Interviewer: A phenylalanine on a helix is the landmark of this site on non-specific lipid-transfer protein-like 1 from Caenorhabditis elegans. The binder is a nanobody, numbered sequentially along its chain.

The target sequence: MAFKSDVIFEEIKERIATDKEMVKKVGTSFRMTIAGADGKTKVWTIDAKSDTPYVGDDSSRPVEIEINIKDSDFIAIAAGKMKPDQAFMQGKMKLKGNIAKAMKLRTILDPKMLKAKL

The starting nanobody: QVQLQESGGGLVQPGGSLRLSCAASGFPFSDDAMYWVRQAPEKGLEWVSTIFPDERSKYYKDSVKGRFTVSRDNAKNTLYLQMNSLKPEDAAQYYCAKDLSVTEDDSGTRVYVKYRGQGTQVTVSS

This is the structural model for those sequences.
Amino acid sequence: MAFKSDVIFEEIKERIATDKEMVKKVGTSFRMTIAGADGKTKVWTIDAKSDTPYVGDDSSRPVEIEINIKDSDFIAIAAGKMKPDQAFMQGKMKLKGNIAKAMKLRTILDPKMLKAKL
Amino acid sequence: QVQLQESGGGLVQPGGSLRLSCAASGFPFSDDAMYWVRQAPEKGLEWVSTIFPDERSKYYKDSVKGRFTVSRDNAKNTLYLQMNSLKPEDAAQYYCAKDLSVTEDDSGTRVYVKYRGQGTQVTVSS
Repeated sequence: MAFKSDVIFEEIKERIATDKEMVKKVGTSFRMTIAGADGKTKVWTIDAKSDTPYVGDDSSRPVEIEINIKDSDFIAIAAGKMKPDQAFMQGKMKLKGNIAKAMKLRTILDPKMLKAKL
Repeated sequence: QVQLQESGGGLVQPGGSLRLSCAASGFPFSDDAMYWVRQAPEKGLEWVSTIFPDERSKYYKDSVKGRFTVSRDNAKNTLYLQMNSLKPEDAAQYYCAKDLSVTEDDSGTRVYVKYRGQGTQVTVSS
């Protein structure tokens, strides 16, 4: 079963490759573990910190922030139904790392840019 | 330089109330999420509450929900914690904090705070 979040990560991949201002504004790196409804997981790396910005499945890259979240909750954030800070505080987004840096997800998961892909 | 100074702690009977204040300076307070954390004797640092710059996004540890209310006044650079229905397990040194990090391990989530004040003591005793 494909993850609904896959189309969102592909959009983030395009943006991180072409939008240098967004990369600079984000300035950190994430490992996103997405949990599907069937209990399977998919791991994405978002690196907006290094000199070679990257979005993909290369888990050998070091990251500053580790996040675990259900596919459905990730989609809710991308659709603007839930903010990343709300997801964290409600236990829907498990986080390891600096909280202020993690909230840069608001820039990456901006519903104005992502809602159309859903 | 970041400066945080807590006040309002004291001795109270179970069921009592206290209001903590935190005066902040040296950073753009209105741009930052602010935190209350606490530490009881022989215990690690524990997250209590978060309030975001919009003054409306407020979050609480489950054990204090409905009893504690966090608030902030961005014009006065002040953070508050209203604590009602206090219990013996609430007794701790309370800290106002900025830049909270978490680290997960097998036994749970640990909290690291980059900036905090000297704290204010809350004692709940019969």

Designer: Every structure and binding outcome here is a computational prediction, not a measurement. Each mutant is built on and compared with the reference, the best design so far.

Interviewer: Take S to T at position 101 and E to W at position 104, in the binder's CDR3 loop. The start has no reliable pose to show their contacts. Help or hurt?

Designer: They hurt predicted binding. The mutant's pose is also uncertain, so contacts cannot say why.

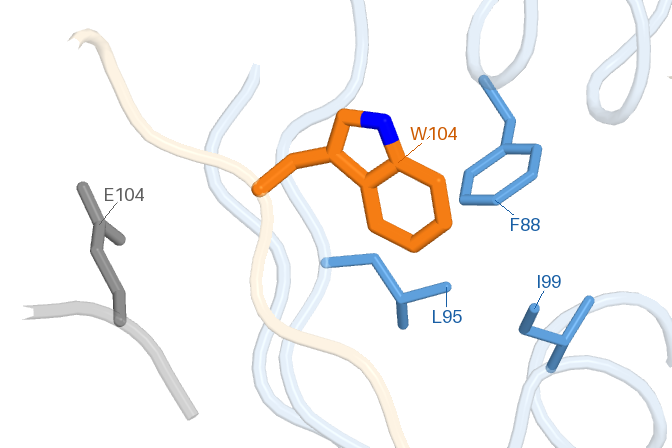
E to W at position 104 near target F88, L95 and I99, with the old binder overlaid on the new pose (old side chain gray, new orange, target blue). In every panel, a dashed line is a polar contact in that particular model; the text goes by what most predictions agree on, which may be fewer bonds.

Interviewer: In CDR2, do F to I at position 52 and Y to F at position 59 make a stronger binder?

Designer: No, it is predicted to be weaker, again without a dependable pose.

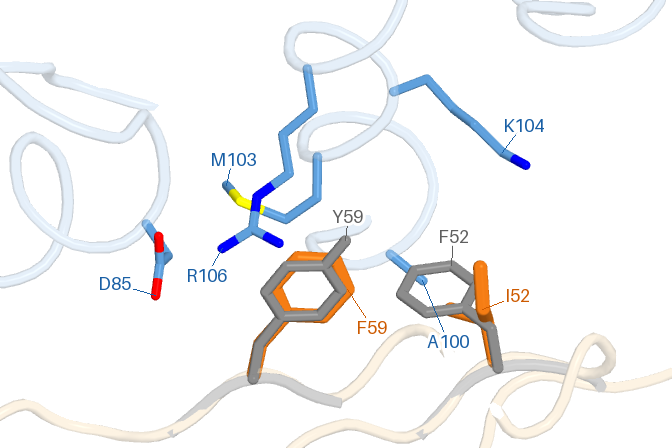
F to I at position 52 and Y to F at position 59, overlaid near target D85, M103 and R106.

Interviewer: Do F to L at position 52 and S to D at position 101 enhance binding?

Designer: No, they probably reduce predicted binding. The pose remains unresolved.

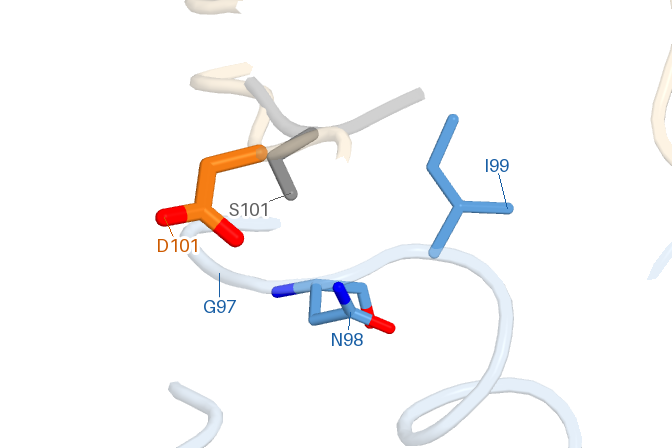
S to D at position 101, near target G97, N98 and I99.

Interviewer: Does it bind better with Y to I at position 35, in CDR1, and F to R at position 52?

Designer: No, it is expected to bind worse, with no trustworthy contacts to interpret. The start remains the reference.

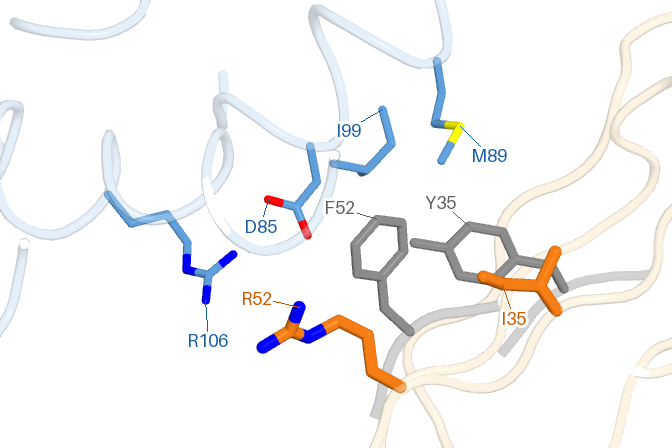
Y to I at position 35 and F to R at position 52, near target D85, M89, I99 and R106.

Interviewer: Claim: E to Q at position 104 makes a better binder. Agree or disagree?

Designer: Agree, predicted binding is far better, and this becomes the reference. Q104 pairs backbone to backbone with L95 on a target strand, and its side chain also hydrogen-bonds to that backbone. The likely reason is that glutamine's amide can donate a hydrogen bond, which charged glutamate cannot.

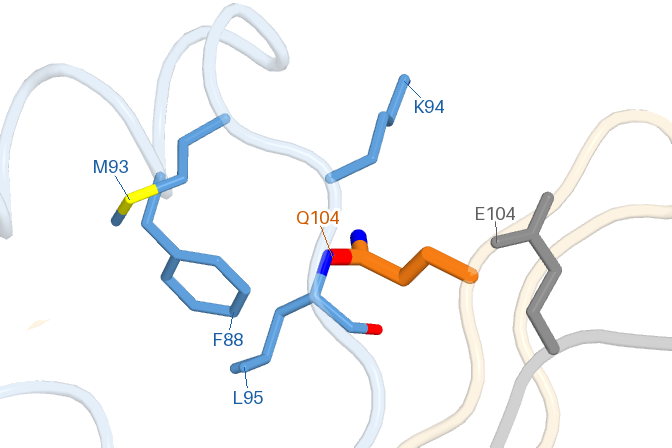
E to Q at position 104, near target F88, K94 and L95.

Interviewer: Now L to M at position 100, where leucine rests against target I99 and shares a backbone hydrogen bond with it. Is less affinity retained?

Designer: No, predicted affinity is about the same, so the reference stays. Methionine keeps both interactions, which presumably suit either hydrophobic residue.

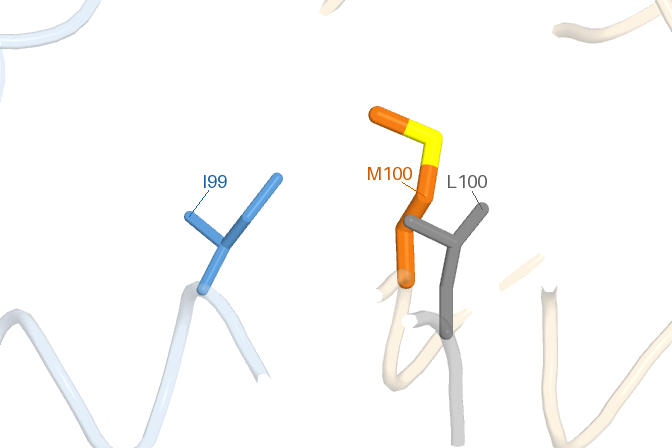
L to M at position 100, beside target I99.

Interviewer: Consider A to M at position 33 and T to D at position 103. The alanine grazes target A100, and the threonine lies against target K96. Help or hurt?

Designer: They help predicted binding, and both carry forward. M33 reaches target I99, A100 and M103, D103 stays against K96, and binder F52 gains target R106. Fuller hydrophobic packing and an acid near lysine could each contribute, but neither change is isolated.

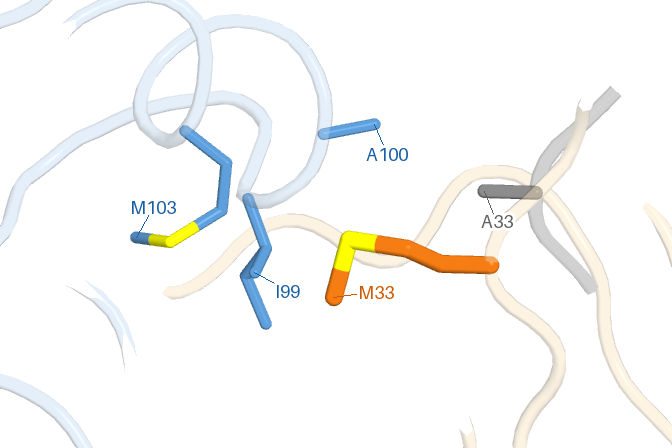
A to M at position 33, near target I99, A100 and M103.

Interviewer: What about S to T at position 101 alone? Serine only brushes target G97, N98 and I99. Is the mutant stronger?

Designer: No, it is modelled as weaker. Threonine presses on G97 and N98, while binder M33 loses target A100 and M103, and binder W47 loses target M89. The extra methyl may wedge the surfaces apart.

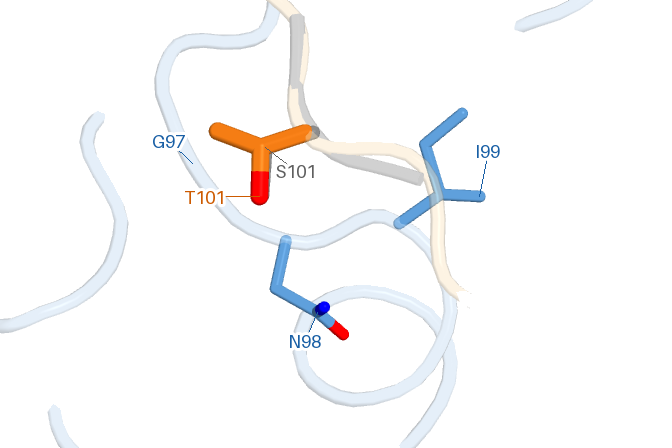
S to T at position 101, near target G97, N98 and I99.

Interviewer: Does D to E at position 99, where aspartate just reaches target N98, enhance binding?

Designer: No, computed binding is essentially unaltered. Binder S101 gains a hydrogen bond to N98's backbone, but glutamate itself still only skims N98, probably too lightly to matter.

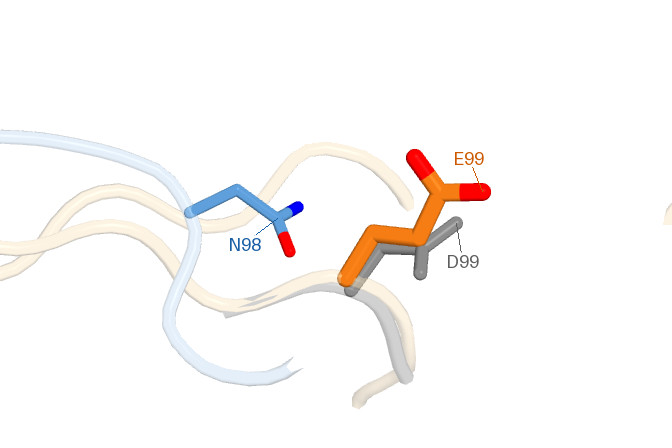
D to E at position 99, beside target N98.

Interviewer: Take D to F at position 105 and D to S at position 106. Neither aspartate has a lasting target contact. Does binding go up?

Designer: No, predicted binding stays about level. F105 covers target E66 to N68 and K94 to K96, and binder D103 forms a salt bridge with K96. Lost CDR2 packing against target D85 and R106 may offset that.

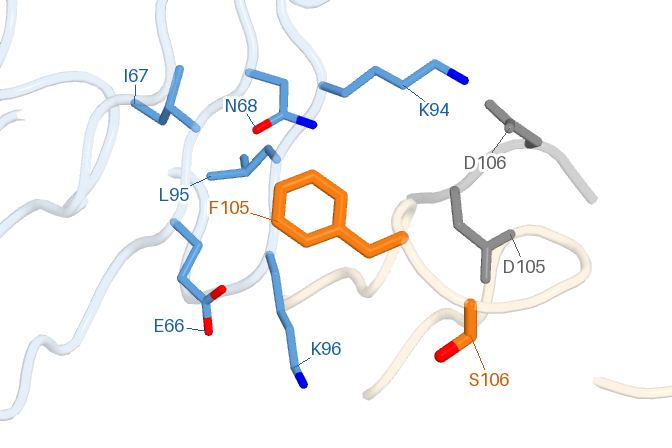
D to F at position 105 and D to S at position 106, near target E66 to N68 and K94 to K96.

Interviewer: Binder Y59 hydrogen-bonds to target D85 and leans on D85 and M89. Claim: Y to K at position 59 improves binding. Agree or disagree?

Designer: Disagree; the prediction is about equal. Lysine keeps M89 but forms no salt bridge with D85, so tyrosine's hydrogen bond seems dispensable.

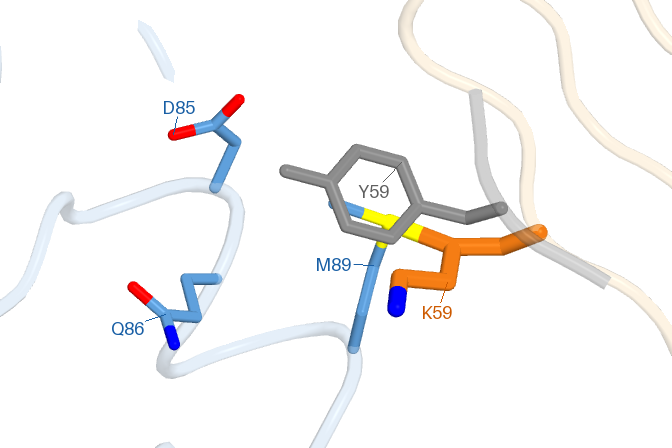
Y to K at position 59, near target D85, Q86 and M89.

Interviewer: Combine L to M at position 100, which touches target I99, with D to F at position 105, which has no steady partner. Is less affinity retained?

Designer: No, expected affinity is much the same. M100 keeps I99 and F105 covers the same patch as before, perhaps balanced by lost packing on target D85, M103 and R106.

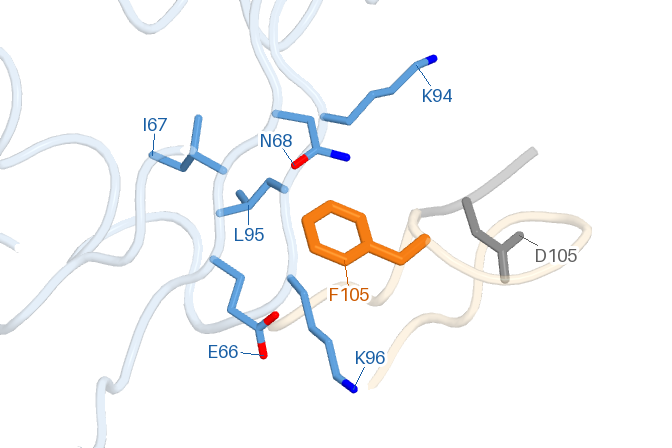
D to F at position 105, near target E66 to N68 and K94 to K96.

Interviewer: Now M to H at position 33 and F to E at position 52. Methionine contacts target I99, A100 and M103, and phenylalanine contacts M103 and R106. Help or hurt?

Designer: Neither, by prediction. H33 keeps only A100, while E52 makes a salt bridge with R106 that may repay the lost packing.

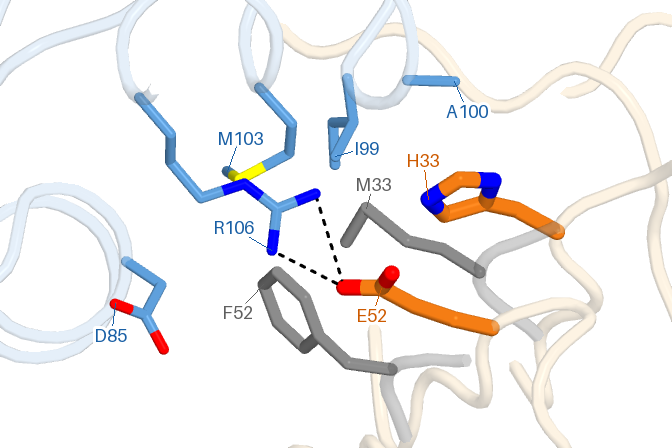
M to H at position 33 and F to E at position 52, near target A100, M103 and R106.

Interviewer: Does S to L at position 101, replacing that light touch on target G97 to I99, give a stronger binder?

Designer: No, a weaker one is predicted. Leucine meets G97 and N98, and binder M33 and W47 lose the same contacts as with threonine, again suggesting crowding.

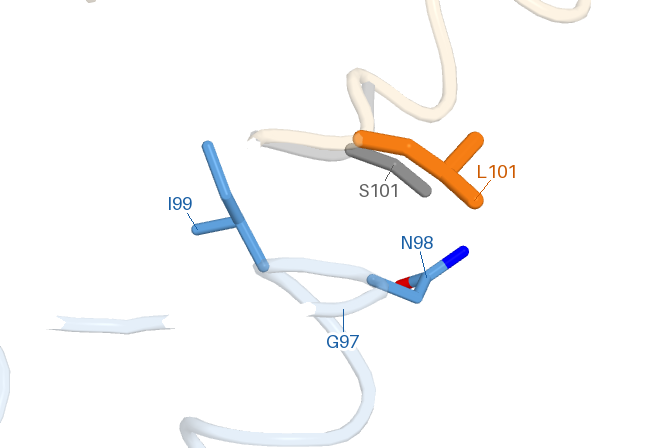
S to L at position 101, near target G97, N98 and I99.

Interviewer: Take M to V at position 33 and S to V at position 101. Methionine sits on target I99, A100 and M103, while serine skims G97 to I99. Is binding enhanced?

Designer: No, modelled binding is reduced. V33 scarcely reaches A100, V101 presses on G97 and N98, and binder V102 and Q104 lose packing on target F88 and K94 respectively. Shorter reach, crowding or both could be responsible.

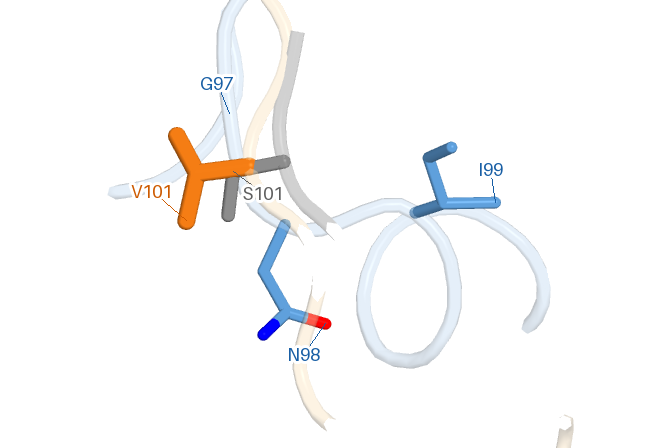
S to V at position 101, near target G97, N98 and I99.

Interviewer: Do T to Y at position 50 and V to M at position 102 improve binding? Threonine has no consistent contact. Valine nestles against target F88, L95 and I99, with a backbone hydrogen bond to G97.

Designer: No, predicted binding hardly moves. Y50 grazes target F88 and M89, and M102 keeps all of valine's partners but L95. Another hydrophobic side chain apparently fits.

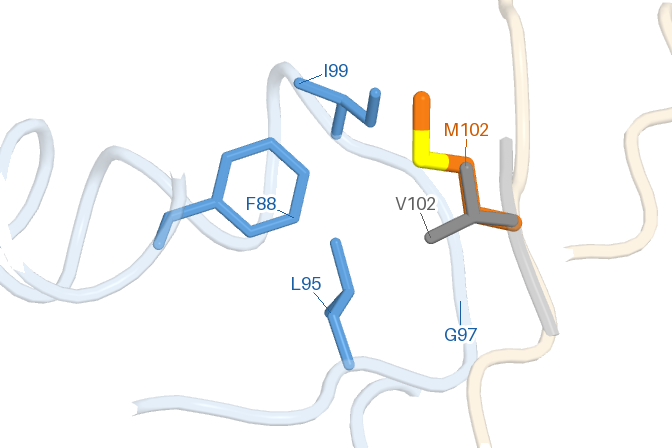
V to M at position 102, near target F88, L95, G97 and I99.

Interviewer: Pair Y to Q at position 59, which contacts target D85 and M89, with V to T at position 102, on that F88, L95 and I99 patch. Claim: it binds better. Agree or disagree?

Designer: Disagree; it is predicted to bind far worse. Q59 keeps M89 and the D85 hydrogen bond, but T102 loses I99, and binder Q104 loses its backbone pairing with L95. Since position 59 tolerates lysine, I suspect threonine's hydroxyl in a hydrophobic patch, though that change is not isolated.

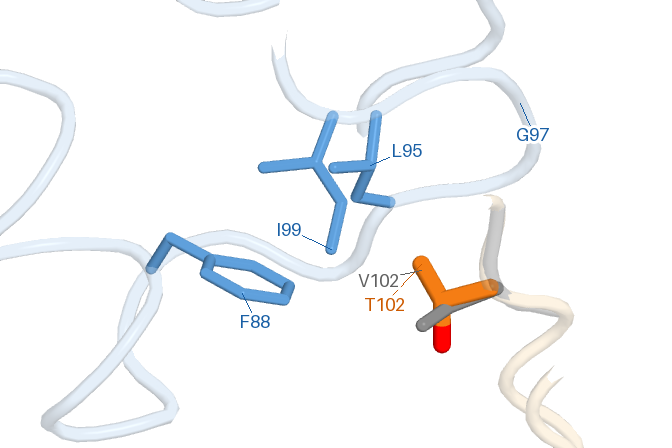
V to T at position 102, near target F88, L95, G97 and I99.

Interviewer: With Y to V at position 35 and S to W at position 57, is less affinity retained? Tyrosine lightly touches target I99 and A100, and serine brushes target R106.

Designer: Yes, computed affinity is lower. V35 has no stable contact, and W57 lies on target K83 and Q86. Binder R56 nears the likewise positive K83, and binder M33 loses target A100 and M103, so repulsion and poorer packing are both plausible causes.

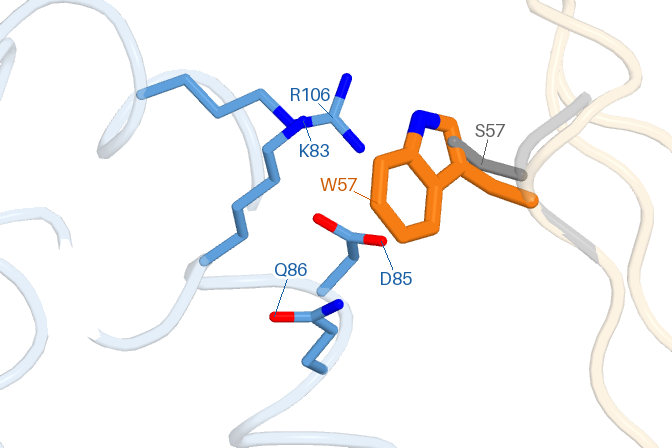
S to W at position 57, near target K83, D85, Q86 and R106.

Interviewer: Take S to T at position 57, which grazes target R106, and L to M at position 100, against target I99. Help or hurt?

Designer: They help predicted binding, and both enter the reference. T57 brushes target D85, M100 keeps I99, and binder S101 settles on target G97 and hydrogen-bonds to N98's backbone, though some packing on target M103 and R106 goes. M100 alone is neutral, which points to T57 or the combination, but the contacts offer no clear mechanism.

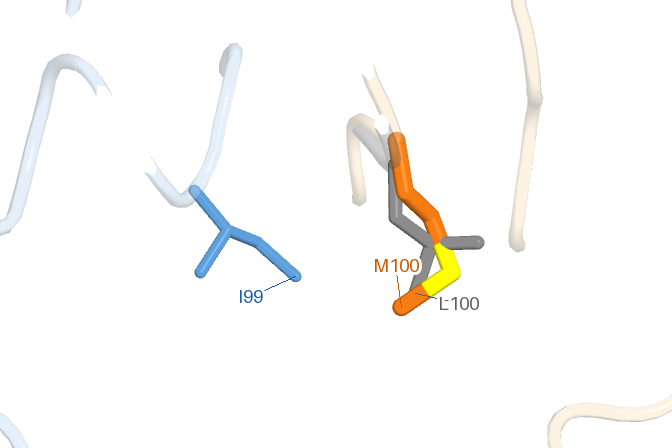
L to M at position 100, beside target I99.

Interviewer: Which design is best overall?

Designer: That one, carrying M33, T57, M100, D103 and Q104. It has a confidently modelled interface and is predicted to bind far better than the start.

Its sequence: QVQLQESGGGLVQPGGSLRLSCAASGFPFSDDMMYWVRQAPEKGLEWVSTIFPDERTKYYKDSVKGRFTVSRDNAKNTLYLQMNSLKPEDAAQYYCAKDMSVDQDDSGTRVYVKYRGQGTQVTVSS

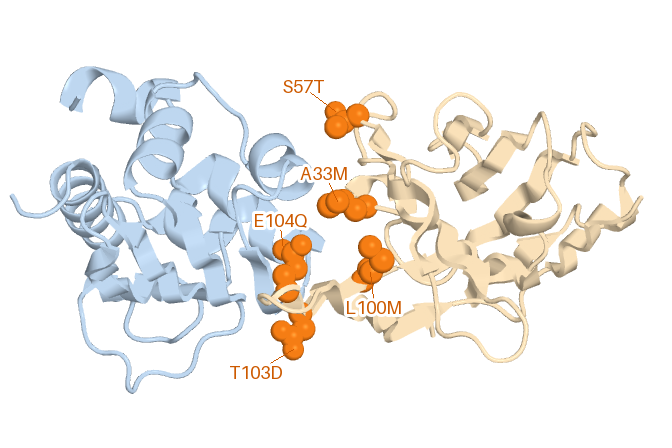
The whole complex, target pale blue and binder pale orange, with side chains that differ from the start as orange spheres.

Interviewer: So what does this target want from a binder?

Designer: The predictions favor a CDR3 whose backbone at positions 100, 102 and 104 hydrogen-bonds to target I99, G97 and L95. Glutamine at 104 has the clearest support. Beside it, they favor leucine or methionine at 100, a small serine at 101 and a hydrophobic residue at 102 against target F88.

Around that core, binder M33, W47, F52 and Y59 cover the target's helices, with some latitude at 33, 52 and 59. M33 with D103, and T57 with M100, are favored as pairs, while extra contact at 105 brings no predicted gain. The predictions argue against enlarging 101 and, on evidence from paired changes only, against a polar residue at 102, tryptophan at 57 or replacing binder Y35.